The surface these binders covered was a helical face of ribonuclease P from a Candidatus Diapherotrites archaeon. Hydrophobic side chains lay there among lysines and arginines, and the starting minibinder, 84 residues long, rested its first and third helices against them.

Target sequence: MNGGRKDLVQGIAEKRIRILFKLAEEFSSKNAERSRQYIELALRIASRNKAKMPKELKAKYCKKCKSFLSEKNSSLEKKGELAVLKCKECGFERKMGL

Starting binder: QVSPKELEEALMLLMDMADAPESEYKKMTKKGLKKYSKNKARRMVDMAKQLLLKALKSMGEEDSDEYRRVKKAADIAKRVIANQ

All structures were predicted, and each outcome came from comparing computed interfaces, not from measurement. The baseline means the best design so far. Substituted residues always belong to the binder, and the partners they touch belong to the target.

## Design 1

Ala55Asp + Met59Tyr changed the third helix, where Ala55 rested on the target's Lys22 and Leu23, and Met59 on Arg18, Ile19 and Lys22. The model rated binding far less likely and could not place the binder confidently. A buried charge or a bulky ring may have disrupted the fit.

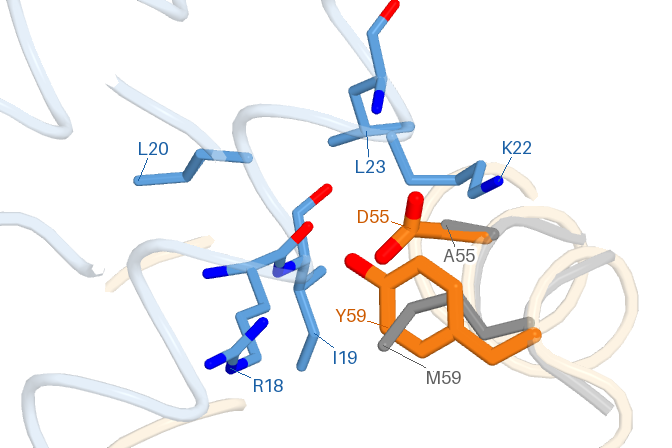
Met59Tyr and Ala55Asp laid onto the baseline pose near Ile19, Lys22 and Leu23, with old side chains gray, new ones orange and target residues blue. Here and below, any dashes link polar atoms that lie close in one sampled model; some don't hold up in repeat predictions, and the text doesn't count them.

## Design 2

Leu51Ala + Glu61Met shortened a leucine lying against the target's Leu23 and Phe27 and replaced a loop residue with no steady partner. Predicted binding was about unchanged. Ala51 kept only Leu23, Met61 stayed free, and the binder's Pro4 settled against Gln37. The Phe27 contact seemed dispensable.

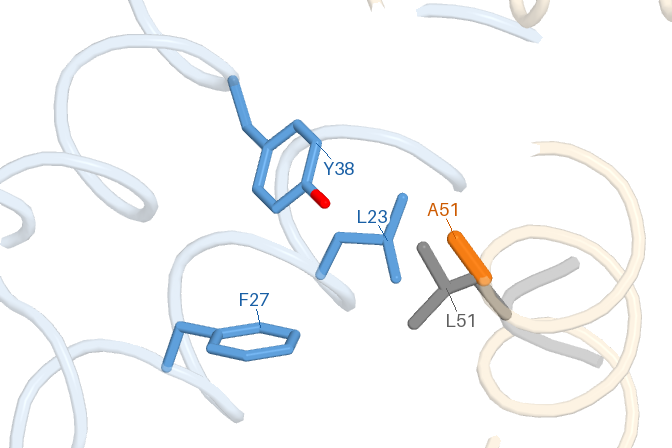
Leu51Ala beside the target's Leu23, Phe27 and Tyr38.

## Design 3

In Leu7Phe + Asp19Ile, Leu7 had grazed the target's Arg34 and Tyr38, while Asp19 touched Ile12 and formed a salt bridge with Arg16. The pair was expected to hurt badly. Phe7 only brushed Tyr38. Ile19 of the binder kept the aspartate's neighbors but could not balance the arginine's charge, a plausible cost.

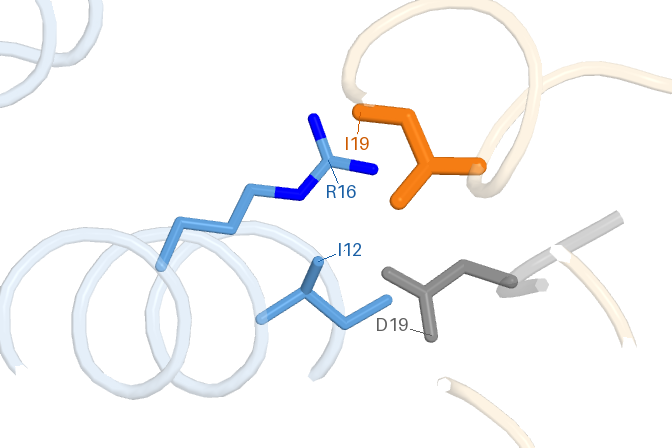
Asp19Ile with the target's Ile12 and Arg16.

## Design 4

Ala55Leu + Leu56Ile altered the alanine facing the target's Lys22 and Leu23 and the leucine against Ile19. Binding became much less likely, by the model, with no reliable placement. Perhaps position 55 lacked room, or isoleucine's branch near the backbone suited the helix poorly.

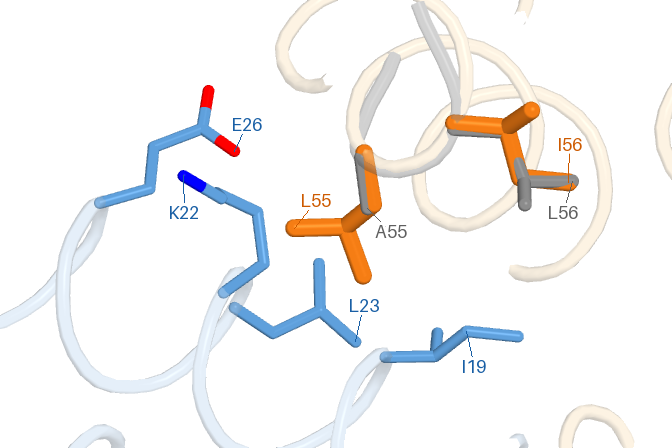
Ala55Leu and Leu56Ile laid onto the baseline pose near the target's Ile19, Lys22, Leu23 and Glu26.

## Design 5

Met15Asn + Leu56Lys put polar groups where Met15 lay against the target's Arg16, also making a backbone hydrogen bond to it, and where Leu56 met Ile19. This was expected to do great harm. The binding arrangement became uncertain, possibly because both sites lost hydrophobic packing.

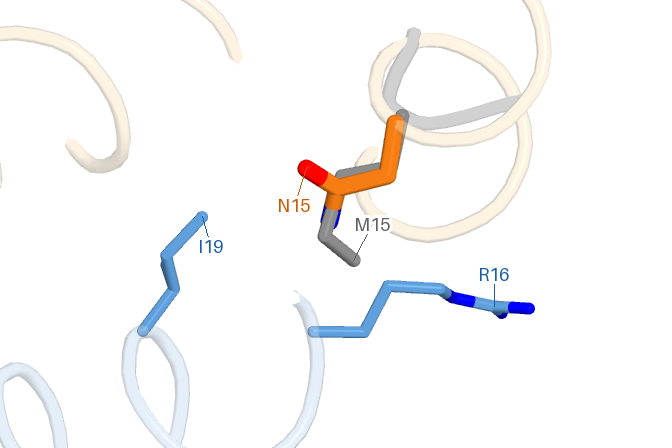
Met15Asn near the target's Arg16 and Ile19.

## Design 6

Leu52Thr + Glu66Asp shortened residues that only skimmed the target's Ile19 and Lys15, respectively. The design was less likely to bind, by the model. Yet Thr52 now sat against Ile19 and Asp66 formed a salt bridge with Lys15, so the contacts did not explain the loss.

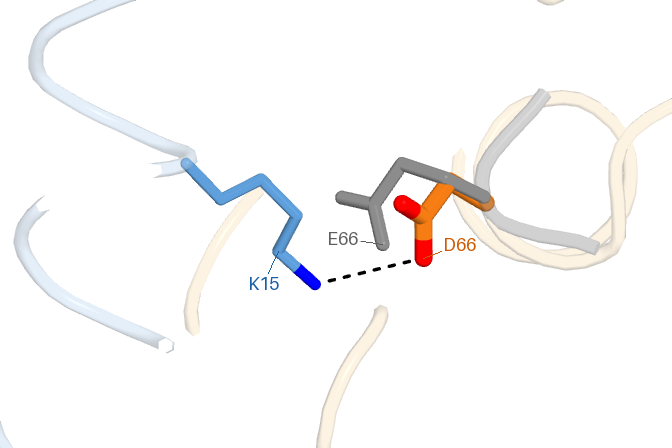
Glu66Asp beside the target's Lys15.

## Design 7

Met15Glu + Met59Lys charged the methionine on the target's Arg16 and the one across Arg18, Ile19 and Lys22. Its predicted chance of binding fell sharply. The binder shifted: Glu15 met Val9 and paired with Arg16, while Lys59 reached Ile12 and hydrogen-bonded to Gly11's backbone. These contacts apparently could not replace the original packing.

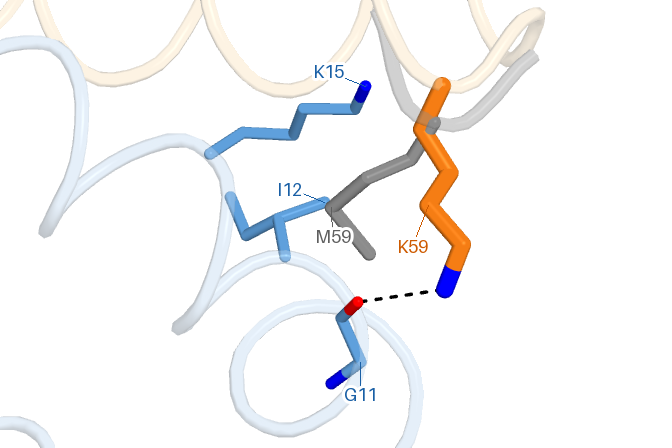
Met59Lys near the target's Gly11, Ile12 and Lys15, with the old binder laid onto the new pose.

## Design 8

Met15Leu + Lys54Glu exchanged the methionine on the target's Arg16 and reversed a charge just within reach of Glu26. The model made this design far less likely to bind. Leu15 preserved the Arg16 contacts and Glu54 still grazed Glu26. Repulsion between the glutamates was possible, but the cause remained unclear.

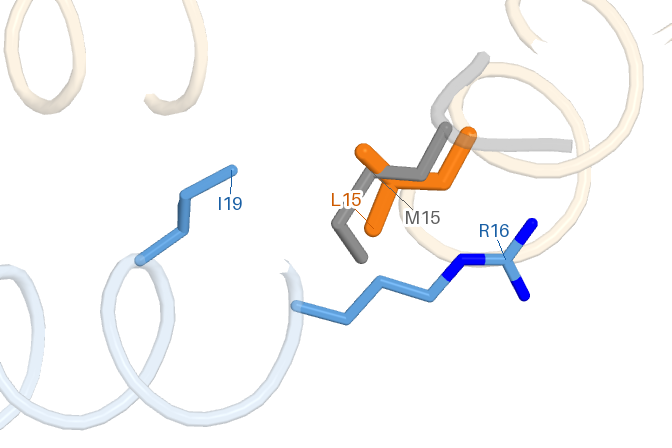
Met15Leu with the target's Arg16 and Ile19.

## Design 9

Leu52Phe + Lys54His introduced rings at residues that lightly touched the target's Ile19 and Glu26, respectively. A large penalty was predicted. Phe52 leaned on Ile19 and His54 hydrogen-bonded to Glu26, but the binder's Leu11 left Tyr38. The added bulk may have unsettled the neighboring helix.

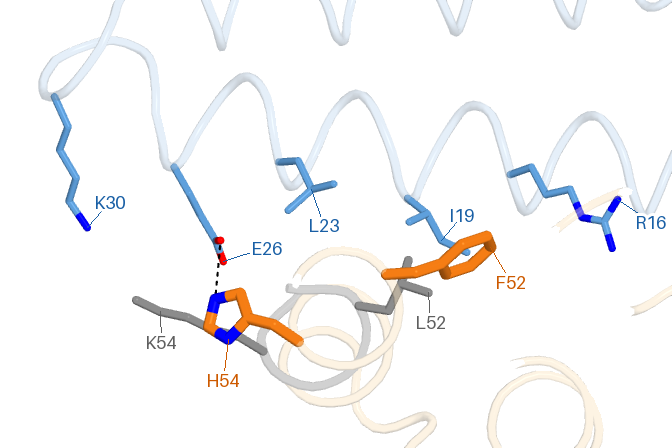
Lys54His and Leu52Phe near the target's Ile19, Leu23 and Glu26.

## Design 10

Met15Asp + Lys54Asn replaced the methionine against the target's Arg16 and the lysine near Glu26. The combination was expected to hurt severely, and no dependable pose emerged. Even beside an arginine, a short acid may have been a poor substitute for hydrophobic surface.

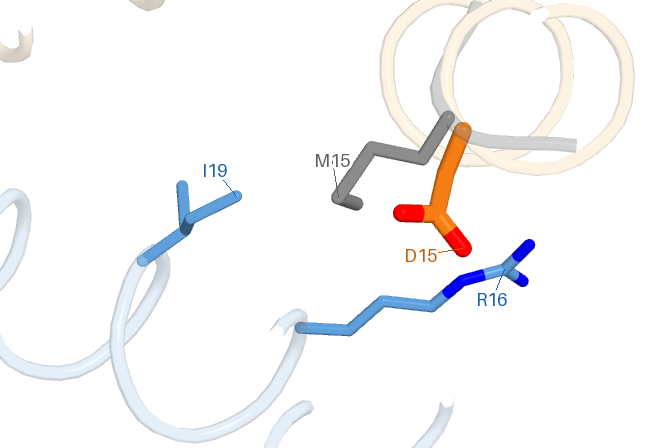
Met15Asp laid onto the baseline pose by the target's Arg16 and Ile19.

## Design 11

Glu8Trp + Asp19Ser removed two acids: Glu8 touched the target's Leu41 and paired with Arg44, and Asp19 touched Ile12 and paired with Arg16. Modelled binding became far less likely. Trp8 lay against Gln37 instead, while Ser19 kept Ile12 and hydrogen-bonded to Arg16. Losing the salt bridges was a likely reason.

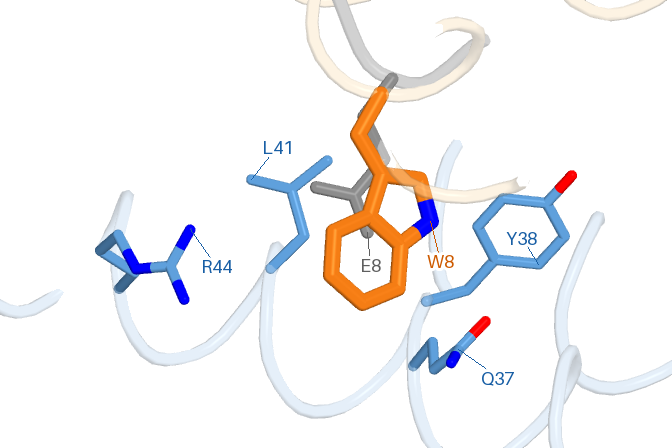
Glu8Trp among the target's Gln37, Tyr38, Leu41 and Arg44.

## Design 12

Pro4Gln + Met15Glu changed a proline that skimmed the target's Gln37 and the methionine on Arg16. It was expected to hurt. Gln4 hydrogen-bonded to Arg34 and touched Gln37 and Tyr38, while Glu15 lay against Arg16 without the backbone bond. The binder's Leu11, Met12 and Asp19 lost Tyr38, Leu41 and Ile12, respectively, suggesting a loosened first helix.

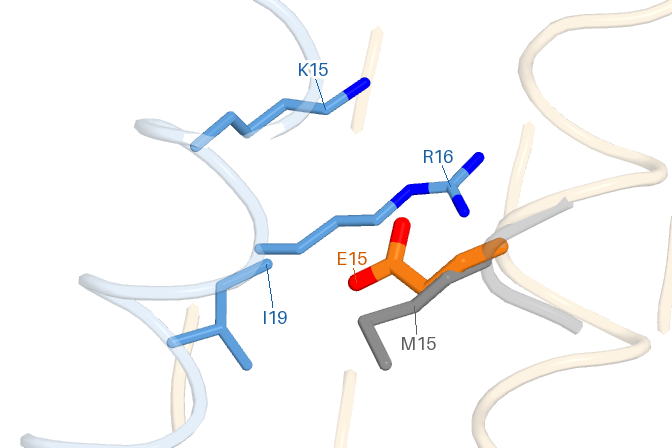
Met15Glu near the target's Lys15, Arg16 and Ile19.

## Design 13

Leu7Met + Ile81Val altered the leucine grazing the target's Arg34 and Tyr38 and a fourth-helix residue with no steady partner. This design was more likely to bind, by the model, and became the baseline. Met7 barely reached Tyr38 and Val81 stayed off the interface, leaving the gain unexplained by their contacts.

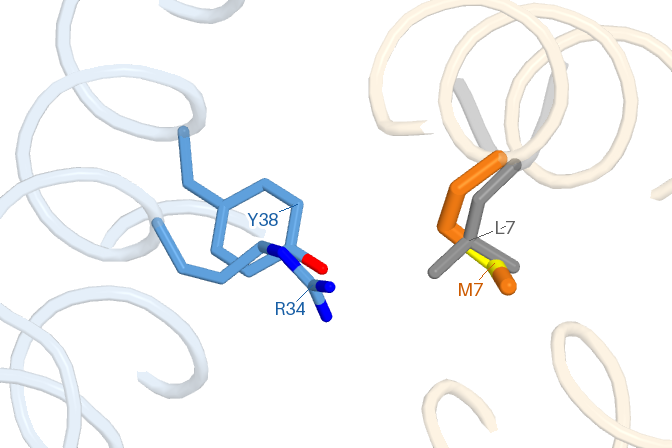
Leu7Met beside the target's Arg34 and Tyr38.

## Design 14

Pro4Met + Glu8Leu came next. In the new baseline, Pro4 made a backbone hydrogen bond to the target's Gln37, and Glu8 hydrogen-bonded to Gln37 and paired with Arg44. The prediction hardly moved. Met4 spread over Arg34, Gln37 and Tyr38, and Leu8 met Tyr38, so packing may have offset the lost polar bonds.

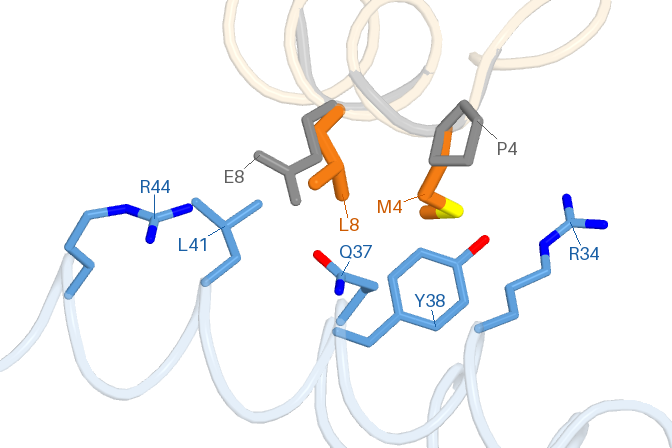
Glu8Leu and Pro4Met near the target's Arg34, Gln37, Tyr38 and Arg44.

## Design 15

Met59Leu + Arg69Lys swapped the methionine across the target's Arg18, Ile19 and Lys22 and an arginine close to the like-charged Lys15. Binding was about equally likely, by the model. Leu59 kept the same partners, Lys69 had no steady one, and the binder's Leu11 gained Leu23. Leucine seemed an adequate stand-in.

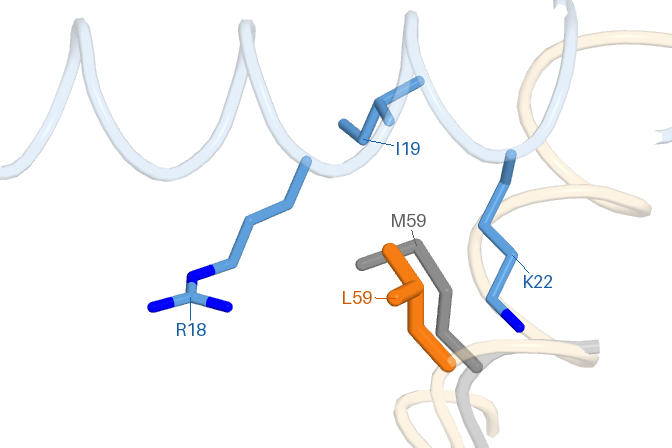
Met59Leu against the target's Arg18, Ile19 and Lys22.

## Design 16

Met12Asp + Glu66Phe replaced a methionine on the target's Leu41 and Ile45 and a glutamate now paired with Lys15. The model found binding less likely. Asp12 traded its packing for a salt bridge with Arg48, probably a costly exchange. Phe66 covered Lys15 and Ile19, the binder's Met15 gained Leu20, and its Pro4 touched Gln37 without the hydrogen bond.

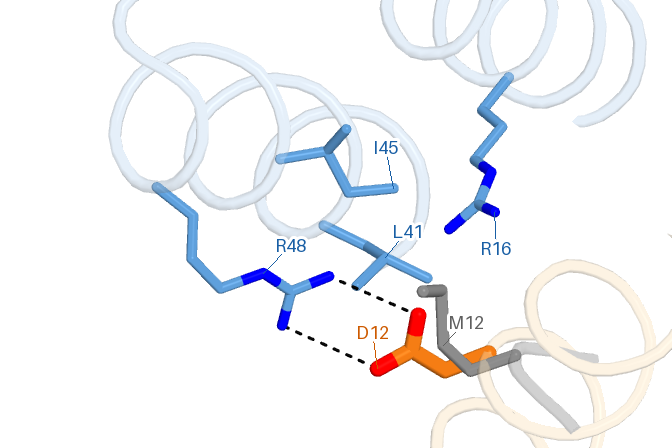
Met12Asp near the target's Leu41, Ile45 and Arg48.

## Design 17

Pro4Arg + Ser58Ala changed the proline bonded to the target's Gln37 and a serine now just brushing Lys22. The substitutions were expected to hurt. Ala58 rested on Lys22, and the binder's Met7 gained Gln37 and Tyr38. Arg4 touched Gln37 and paired with Glu40, but lost the backbone bond and approached Arg44, where repulsion may have counted against it.

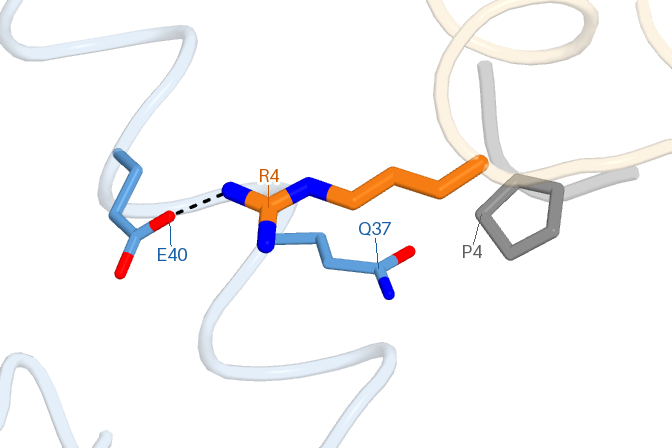
Pro4Arg with the target's Gln37 and Glu40.

## Design 18

Met15Phe + Glu66Tyr placed aromatic rings at the methionine on the target's Arg16 and the glutamate paired with Lys15. The pair was expected to help, and it was carried forward. Phe15 kept the Arg16 contacts and added Ile19 and Leu20, Tyr66 covered Lys15 and Ile19, and the binder's Glu61 took over the Lys15 salt bridge. Fuller burial of the Ile19 patch probably contributed, though neither substitution was tested alone.

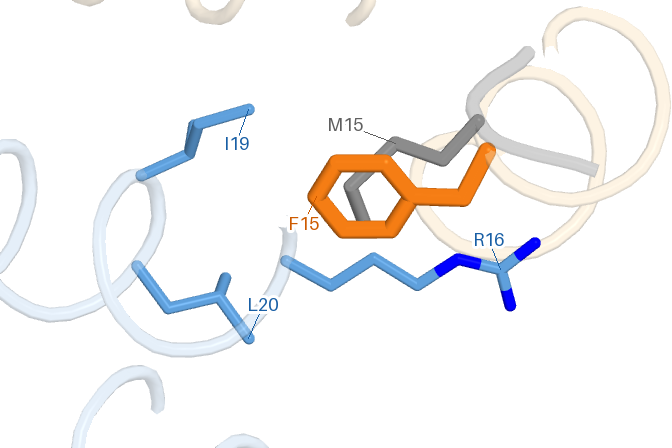
Met15Phe against the target's Arg16, Ile19 and Leu20.

## Design 19

Lys5Leu + Leu56Met changed a lysine skimming the target's Gln37 and the leucine on Ile19. The expected effect was neutral, so the baseline stood. Leu5 had no steady partner, while Met56 stayed on Ile19, apparently doing the same hydrophobic job.

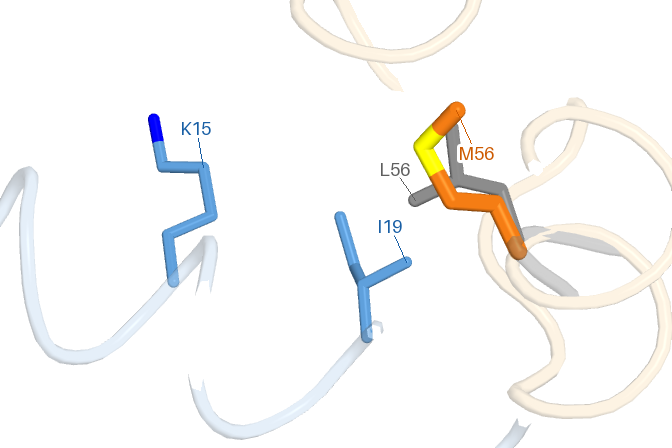
Leu56Met near the target's Lys15 and Ile19.

## What the predictions favored

The best was design 18, carrying Leu7Met + Met15Phe + Glu66Tyr + Ile81Val. By the model, it was far more likely to bind than the start, and its interface was predicted confidently.

Final binder: QVSPKEMEEALMLLFDMADAPESEYKKMTKKGLKKYSKNKARRMVDMAKQLLLKALKSMGEEDSDYYRRVKKAADIAKRVVANQ

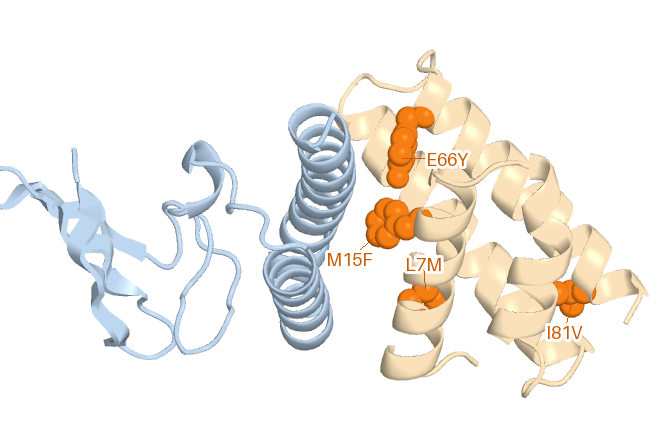
The final complex, with the target pale blue, the binder pale orange and side chains that differ from the start as orange spheres.

Substitutions came in pairs, so lessons about single positions remain inferences. The predictions favored hydrophobic cover around the target's Ile19: phenylalanine at binder position 15 together with tyrosine at 66, and leucine or methionine at 56 and 59. They also favored keeping a small Ala55 against the target's Leu23, and the binder's Leu11 and Met12 on the Tyr38, Leu41 and Ile45 patch.

Binder acids complemented this packing, with Asp16 and Asp19 at the target's Arg16, Glu61 at Lys15 and Glu8 at Arg44, although the last could be traded for packing. The binder's Lys54 paired with the target's Glu26. The predictions argued against removing Asp19 or Lys54, enlarging Ala55, or putting polar side chains at binder positions 12, 15, 56 and 59, even when they could form a new salt bridge.